The binder covered a largely helical surface on a GNAT family acetyltransferase from Clostridium, where a patch of isoleucine, leucine and alanine is bordered by glutamates, lysines and a glutamine.

Target sequence: MFRKAVIEDIEEIMNIVQGAVAKMNELGNDQWGEDYPKAQDYLKDIKEGTLFVYCQGNDILGVICINEDEAPEYSDVSWRINAKALVIHRIAVKVHSQGKGIAYKLLGFAEDLARETGINYIRTDTYTKNNGAQRLFLKSGYEFRGVIHFTRRPEDFYCYDKVL

Starting design, an 88-residue helical minibinder: SDDDEENKKQLKKAKYSILYIAVIFLDKLEKGKATKEDLEEALAEVEALIEKYPKHKKFIEASKKKLKYLFKNKDKEAIKKFMEALQQ

This is the structural model for those sequences.
Amino acid sequence: MFRKAVIEDIEEIMNIVQGAVAKMNELGNDQWGEDYPKAQDYLKDIKEGTLFVYCQGNDILGVICINEDEAPEYSDVSWRINAKALVIHRIAVKVHSQGKGIAYKLLGFAEDLARETGINYIRTDTYTKNNGAQRLFLKSGYEFRGVIHFTRRPEDFYCYDKVL
Amino acid sequence: SDDDEENKKQLKKAKYSILYIAVIFLDKLEKGKATKEDLEEALAEVEALIEKYPKHKKFIEASKKKLKYLFKNKDKEAIKKFMEALQQ
Repeated sequence: MFRKAVIEDIEEIMNIVQGAVAKMNELGNDQWGEDYPKAQDYLKDIKEGTLFVYCQGNDILGVICINEDEAPEYSDVSWRINAKALVIHRIAVKVHSQGKGIAYKLLGFAEDLARETGINYIRTDTYTKNNGAQRLFLKSGYEFRGVIHFTRRPEDFYCYDKVL
Repeated sequence: SDDDEENKKQLKKAKYSILYIAVIFLDKLEKGKATKEDLEEALAEVEALIEKYPKHKKFIEASKKKLKYLFKNKDKEAIKKFMEALQQ
């Protein structure tokens, strides 16, 4: 079901991402676009061994990056704990498979991985116009911790964390 | 046609493979850890793609020549521009 992504997955991953971008933009959410995320972002995740895919048979239905990389803006957030965290990045679910709990499965996998590595703390962020991701994190027991801004987007990002 | 679509698919796969090689080298360069041996390995990996994608030999050879110049000069911004071009 879950496995590390490999370079041979990149085309299928980018098809999922491009579909998700189109759907988000149709709904007025410009968090993602032609400038981000790009194939090179996911290829870096693959190189680092931090990109994972959820599969059913030979089909990839979702993708998630889990690493220790924090944006510099995270230093301005009142996080619950001053400790090492895993950070969730670049979640995407195949559009025709959305609404079937796959995003929750991706989060559950990230939390299981955190527990296995002994890092019992997760941080993440999502765009103010990304209502779906905000609901996903809140329903999954994440707590709002603050607001940051990335210059690549006109609106702010909400930060969340969860102690496991 | 089906042949044209297959050639486009193979070209895209070659581009992603070259992009991946560039991602690896740029990461080492940004960390101050890129060596001459890393450069030679990256170029050999690009060359090896000719066996996998023989219909795109000219594109792969041109990419290798461009990357050799860019990697030798450690020109991070030019490498990033080349990577963006590969994704078009």

All structures and binding outcomes described here came from computation rather than measurement.

At the start, the binder's first helix laid Tyr16, Leu19, Tyr20 and Val23 across the patch around target Leu43, while Ile24 and Asp27 met target Lys47. From the fourth helix, binder Met83 touched target Gln40, and binder Gln87 lay against target Lys38, Ala39 and Gln40. Every swap was in the binder, and each mutant was built on the best design so far, called the current lead.

## Mutant 1: K13Q, Y20I

In the first helix, Lys13 only grazed target Glu11, whereas Tyr20 rested against target Ile7, Leu43, Ile46 and Lys47. With K13Q and Y20I, predicted binding was greatly reduced, and the starting design remained the current lead. No reliable complex emerged. Isoleucine probably could not span the patch covered by the ring, although the two swaps were not separated.

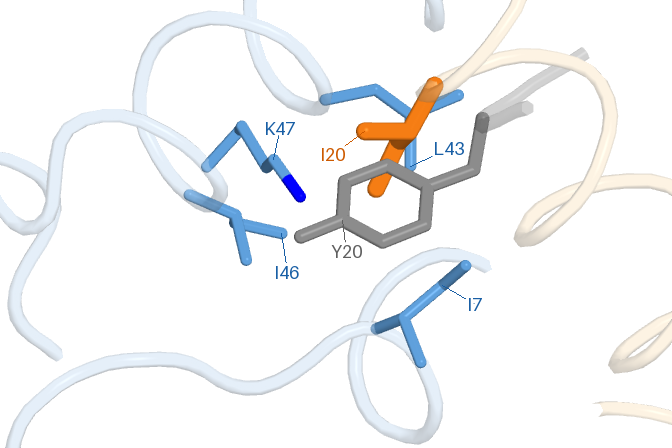
Y20I with target Ile7, Leu43, Ile46 and Lys47, showing the old side chain in gray, the new one in orange and target residues in blue. Here and below, any dashes link polar atoms that lie close in one sampled model; some don't hold up in repeat predictions, and the text doesn't count them.

## Mutant 2: S17R, F82E, Q87D

S17R and F82E replaced residues with no stable target contact, while Q87D replaced a glutamine hydrogen-bonded to target Gln40 and the Ala39 and Gln40 backbone. The combination was predicted to be beneficial and became the current lead. Arg17 touched target Ile7 and formed a salt bridge with Glu8, Asp87 kept the hydrogen bonds, and Glu82 made no contact. Binder Val23 lost its contact with target Gln40. The new ion pair may have helped, as may a carboxylate's strength as an acceptor for backbone amides.

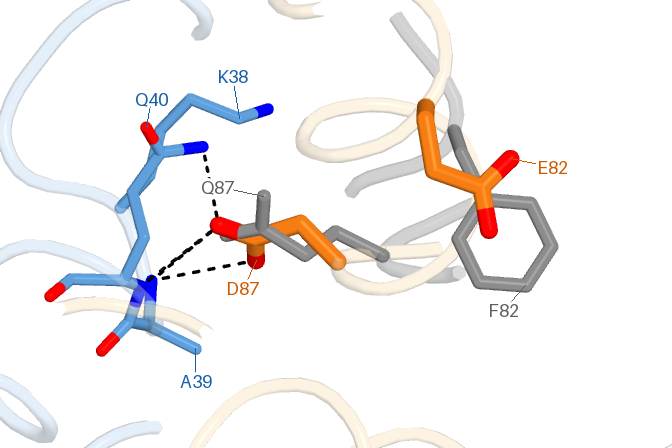
Q87D and F82E, with target Lys38, Ala39 and Gln40.

## Mutant 3: E84L, D87Y

Both E84L and D87Y fell in the fourth helix, where Glu84 brushed target Gln40 and Asp87 held the nearby target backbone. Predicted binding was sharply reduced, and neither swap was kept. The binder could not be placed with confidence, plausibly because a bulky tyrosine could not reproduce the close hydrogen bonds of aspartate.

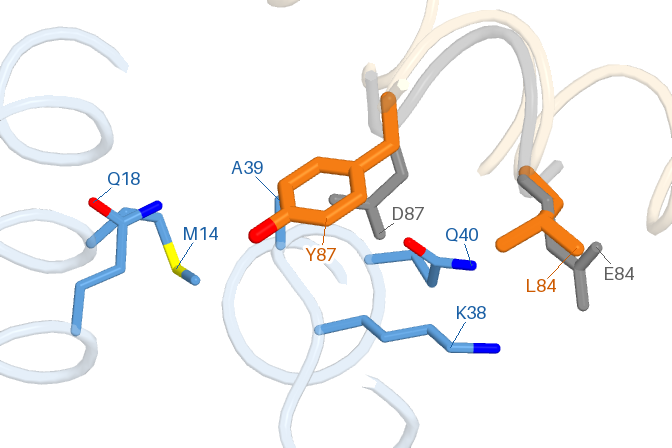
D87Y and E84L, with target Met14, Gln18, Lys38, Ala39 and Gln40.

## Mutant 4: L19R, M83F

Leu19 lay against target Gln40 and Leu43, and Met83 against Gln40. Introducing L19R and M83F was predicted to be strongly deleterious, so the current lead stood. The bound arrangement was uncertain. A charge beside target Leu43 was a likely liability, though the rigid phenylalanine may also have fitted poorly.

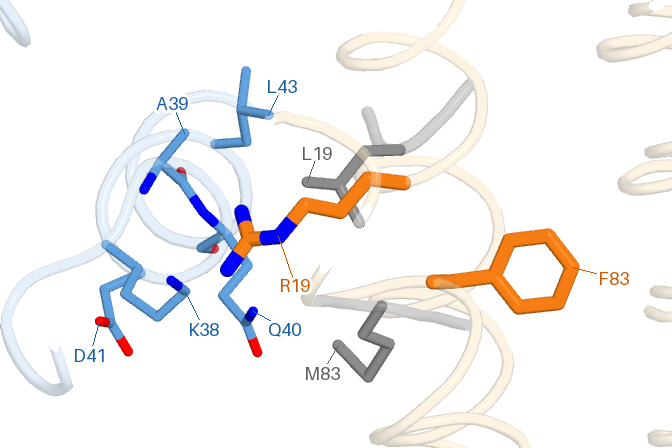
L19R and M83F overlaid on the earlier design's pose, with target Lys38, Ala39, Gln40, Asp41 and Leu43.

## Mutant 5: L19E, A22L, E84D

L19E changed the same leucine, while A22L and E84D altered residues that just reached target Lys47 and Gln40, respectively. The mutant had much reduced predicted binding and was dropped. It gave no dependable complex. Mutants with either charge at position 19 had now fared badly, suggesting a need for a nonpolar side chain, but crowding by Leu22 was also possible.

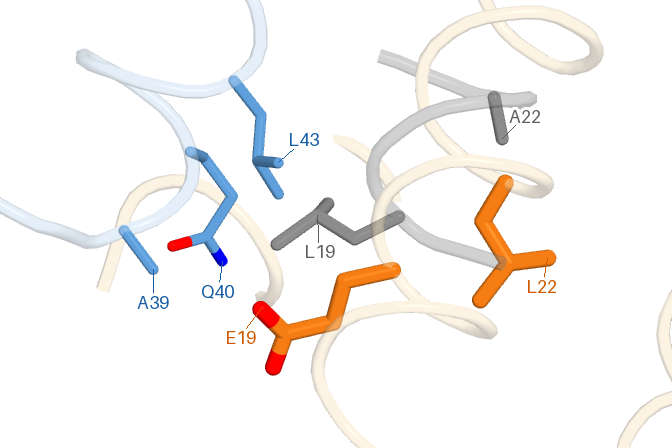
L19E and A22L, with target Ala39, Gln40 and Leu43.

## Mutant 6: K12R, E84D

K12R replaced a first-helix lysine with no lasting target contact, and E84D shortened the glutamate that grazed target Gln40. Predicted binding was improved, and both swaps were carried forward. Arg12 formed a salt bridge with target Glu11, while Asp84 paired with target Lys38 and hydrogen-bonded to Gln40. Either could explain the gain, since both complemented the polar rim. This also suggested that E84D was not the main problem in mutant 5.

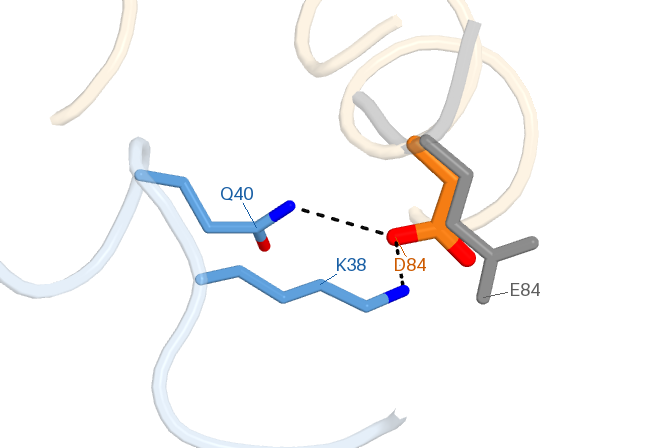
E84D, with target Lys38 and Gln40.

## Mutant 7: K66F, M83E, A85K

Of the residues changed by K66F, M83E and A85K, only Met83 touched the target, at Gln40. The set was predicted to be highly deleterious and was discarded. None of the new side chains engaged the target. Asp84 lost its hydrogen bond to target Gln40, and Asp87 lost its hold on target Ala39. Another carboxylate in this acidic stretch may have unsettled the fourth helix.

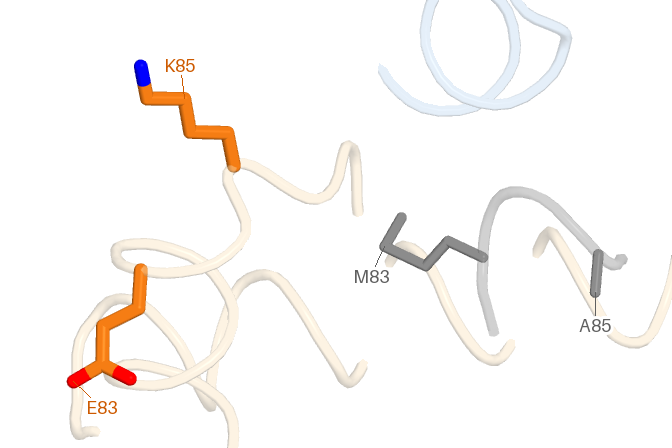
M83E and A85K, with the old binder overlaid on the new pose and no target residue near enough to draw.

## Mutant 8: D2N, K81A

D2N and K81A removed charges from the first and fourth helices, at positions without steady target contact. Predicted binding was reduced, and the current lead was retained. The replacements made no contact either, so the interface offered no explanation.

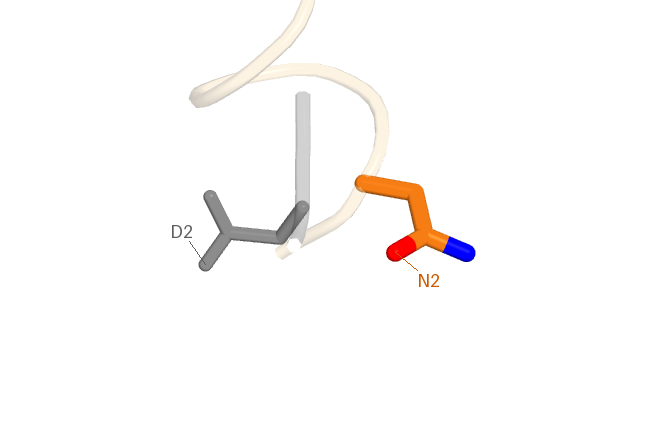
D2N, with no target residue near enough to draw.

## Mutant 9: V23I, I60L

V23I enlarged a valine that touched target Lys44, and I60L changed a third-helix residue with no target contact. The pair was predicted to be beneficial and entered the current lead. Ile23 reached target Gln40 and Leu43 as well as Lys44, while Leu60 stayed off the interface. Asp87 gained a backbone hydrogen bond to target Lys38, although Met83 drew back from target Gln40 and Asp84 lost its salt bridge. The extra carbon at position 23 probably filled space, but I60L may have contributed.

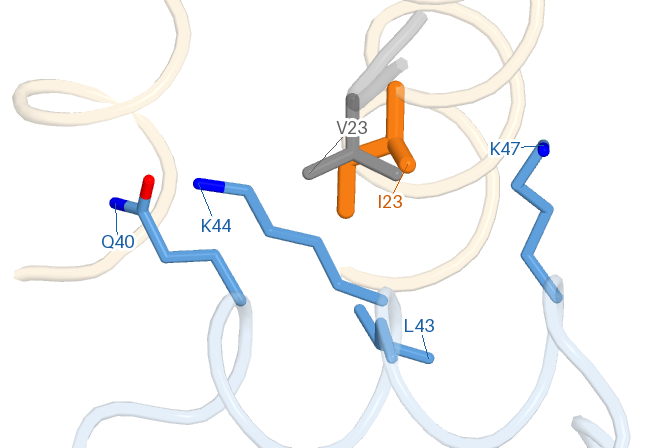
V23I, with target Gln40, Leu43, Lys44 and Lys47.

## Mutant 10: Y20L, I50L, D87S

Y20L replaced the ring over the nonpolar patch, D87S the aspartate at the target backbone, and I50L a second-helix residue outside the interface. Predicted binding was greatly reduced, and none was adopted. Leu20 touched only target Ile7, and Ser87 kept only a hydrogen bond to target Gln40. Both smaller side chains apparently gave up too much, even though Asp84 regained its salt bridge with target Lys38.

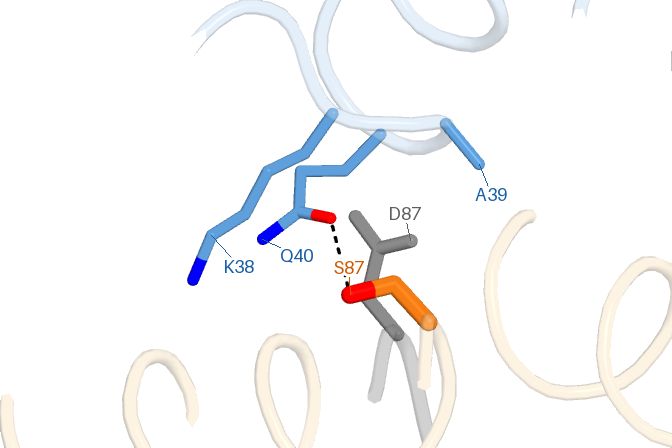
D87S, with target Lys38, Ala39 and Gln40.

## Mutant 11: Y16H, Y20Q

Tyr16 covered target Ile10, Glu11 and Ala39, one helical turn from Tyr20 on target Ile7, Leu43, Ile46 and Lys47. Y16H with Y20Q was predicted to be severely deleterious, leaving the current lead in place. No convincing bound position was found. Smaller, more polar side chains were presumably a poor match for this nonpolar surface.

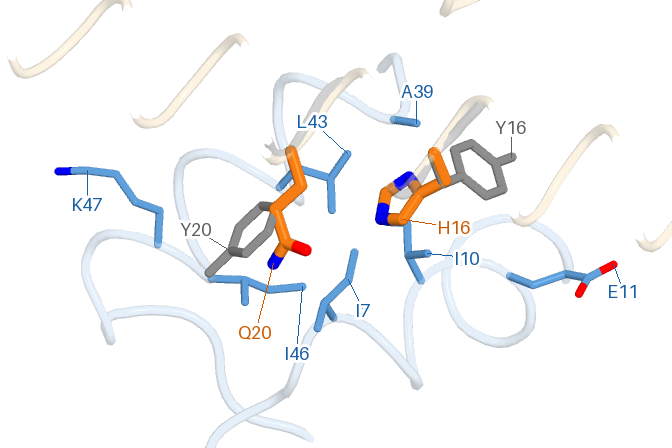
Y16H and Y20Q overlaid on the earlier design's pose, with target residues including Ile7, Ile10, Leu43 and Ile46.

## Mutant 12: D27L, K31D, D84E

Asp27 formed a salt bridge with target Lys47 but sat near the like-charged Glu48. Binder Lys31 was also close to target Lys47, and Asp84 hydrogen-bonded to target Gln40. D27L, K31D and D84E together reduced predicted binding and were not kept. Leu27 only skimmed target Lys44, Lys47 and Glu48, Asp31 found no partner, and Glu84 preserved the hydrogen bond. Losing the salt bridge probably outweighed any relief from repulsion.

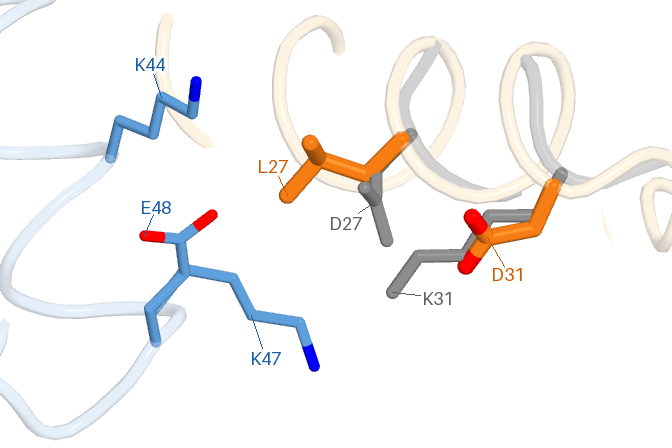
D27L and K31D, with target Lys44, Lys47 and Glu48.

## Mutant 13: Y16V, D87N

Y16V removed the ring from target Ile10, Glu11 and Ala39, and D87N neutralized the aspartate at target Lys38, Ala39 and Gln40. A large reduction in predicted binding ruled the mutant out. Val16 touched target Ile10 and Leu43, Tyr20 lost target Ile46, and Asp84 regained target Lys38. Asn87 kept a hydrogen bond to target Gln40 but none to the backbone. Because asparagine resembles aspartate in shape, charge may matter here, although Val16 could instead have shifted the binder.

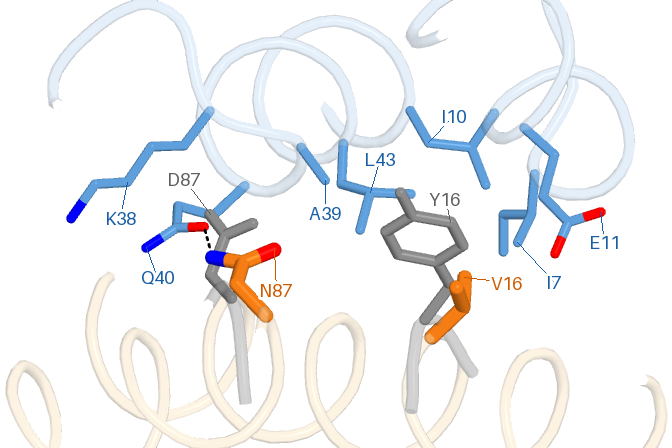
D87N and Y16V, with target residues including Ile10, Glu11, Ala39 and Gln40.

## Mutant 14: R12D, D27N

R12D reversed the charge paired with target Glu11, and D27N neutralized the one paired with target Lys47. These swaps were predicted to be strongly deleterious and were set aside. Both salt bridges disappeared, although Asn27 still leaned on target Lys47 and binder Lys13 settled against target Glu11. Contact alone seemed a poor substitute for complementary charge.

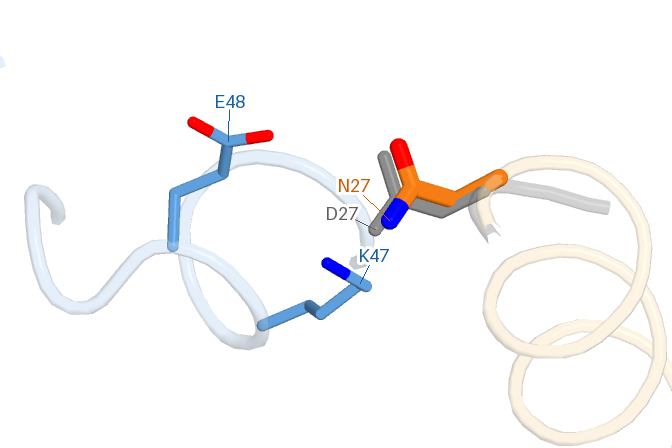
D27N, with target Lys47 and Glu48.

## Mutant 15: Y20M, I24Y

Y20M and I24Y moved the aromatic ring one turn along the helix. Both original residues touched target Lys47, and Tyr20 also covered target Ile7, Leu43 and Ile46. Predicted binding was reduced, so the current lead stayed. Met20 kept the nonpolar contacts but lost target Lys47, which Tyr24 touched, and Leu19 lost target Gln40. Methionine's reach may explain why the loss was milder than in the other position 20 mutants, though their accompanying swaps differed.

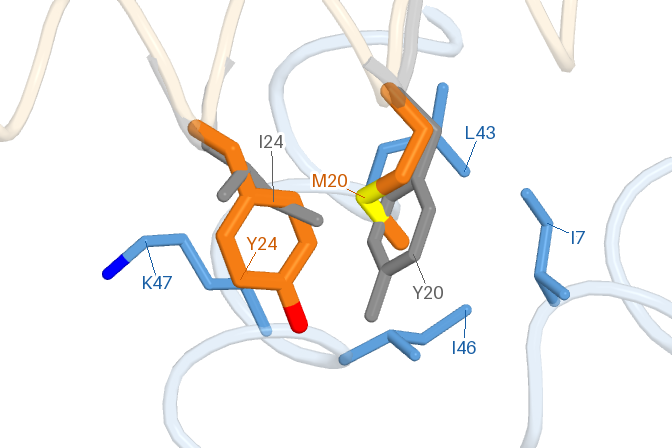
Y20M and I24Y, with target Ile7, Leu43, Ile46 and Lys47.

## Mutant 16: Y16R, M83W, D87E

Y16R replaced the ring on target Ile10, Glu11 and Ala39, M83W enlarged a residue brushing target Gln40 and Lys44, and D87E lengthened the backbone-binding aspartate. Predicted binding was sharply reduced, and the mutant was discarded. With no trustworthy complex, the cause was unclear. Lost aromatic packing, tryptophan's bulk and a displaced carboxylate were all plausible.

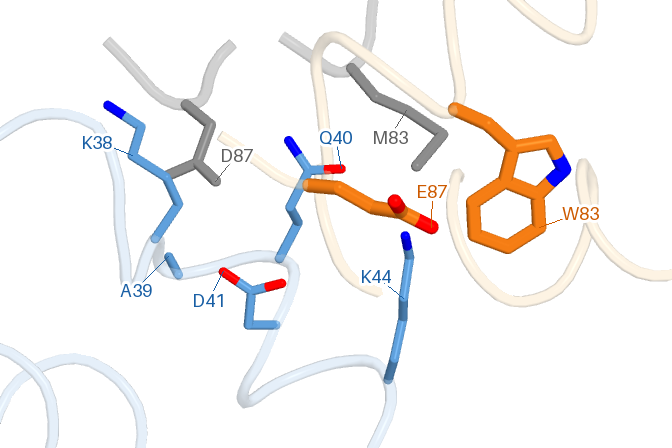
D87E and M83W overlaid on the earlier design's pose, with target Lys38, Ala39, Gln40, Asp41 and Lys44.

## Mutant 17: R12N, D84Q, D87F

Arg12 paired with target Glu11, Asp84 bonded to target Gln40, and Asp87 held the adjacent target backbone. R12N, D84Q and D87F were together predicted to be highly deleterious and went no further. Asn12 and Gln84 hardly reached the former partners, and Phe87 had no stable contact. Stripping polar interactions from both helices likely accounted for the loss.

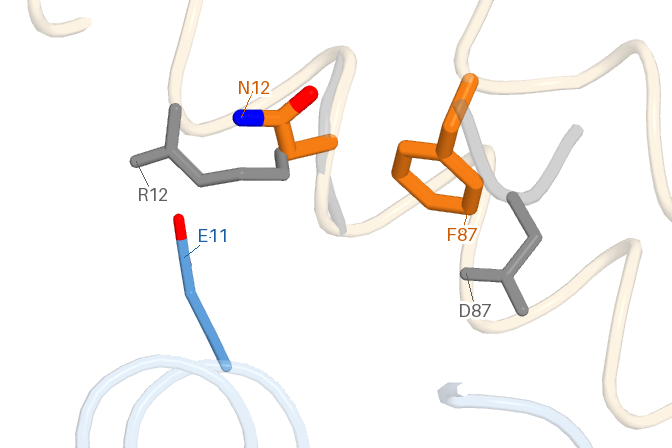
D87F and R12N with target Glu11, the old binder overlaid on the new pose.

## Mutant 18: D27E, D87R

D27E lengthened the acid paired with target Lys47, and D87R reversed the charge beside target Lys38, Ala39 and Gln40. Predicted binding was greatly reduced, and neither swap was retained. The binder's placement was unresolved. Arginine was the likelier cause, since its side chain cannot accept hydrogen bonds from backbone amides and could repel target Lys38.

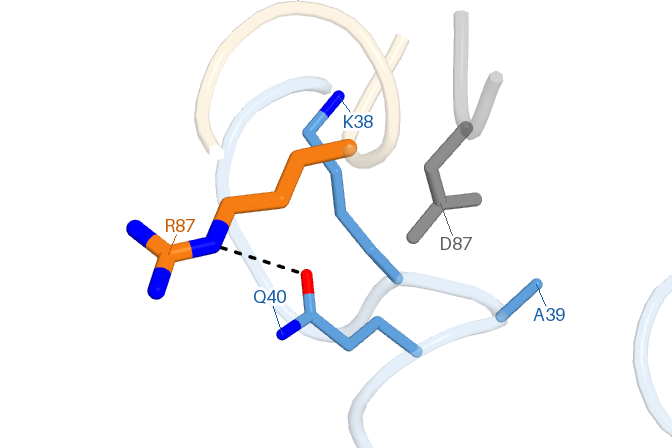
D87R, with target Lys38, Ala39 and Gln40.

## The final design and what the target favored

Mutant 9 was the best overall, carrying K12R, S17R, V23I, I60L, F82E, E84D and Q87D. Its predicted binding was greatly improved over the start, and its interface was modelled with confidence.

Final sequence: SDDDEENKKQLRKAKYRILYIAIIFLDKLEKGKATKEDLEEALAEVEALIEKYPKHKKFLEASKKKLKYLFKNKDKEAIKKEMDALDQ

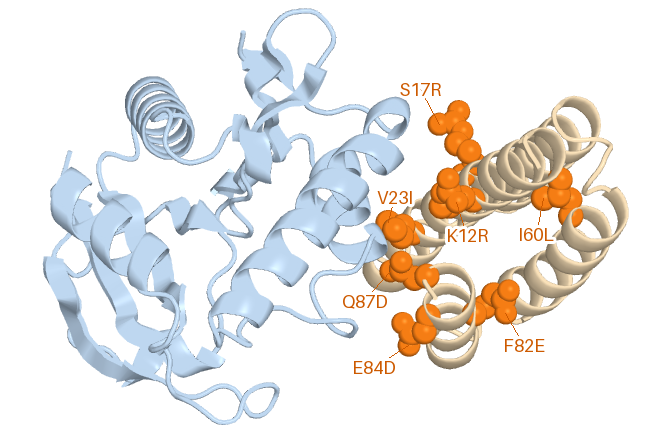
The whole final complex, with the target in pale blue, the binder in pale orange and side chains that differ from the start as orange spheres.

Because swaps always came in groups, preferences at single positions remained inferences. The predictions favored a nonpolar face on the binder's first helix, with tyrosines at 16 and 20, leucine at 19 and isoleucines at 23 and 24. Around it they favored complementary charges: Arg12 for target Glu11, Arg17 for target Glu8 and Asp27 for target Lys47. On the fourth helix they favored short acids, with Asp84 at target Gln40 and Asp87 at the backbone of target Ala39 and Gln40. They argued against replacing either tyrosine, putting a charge at 19 or 83, removing the rim's salt bridges, or exchanging Asp87 for a neutral, longer or positive side chain.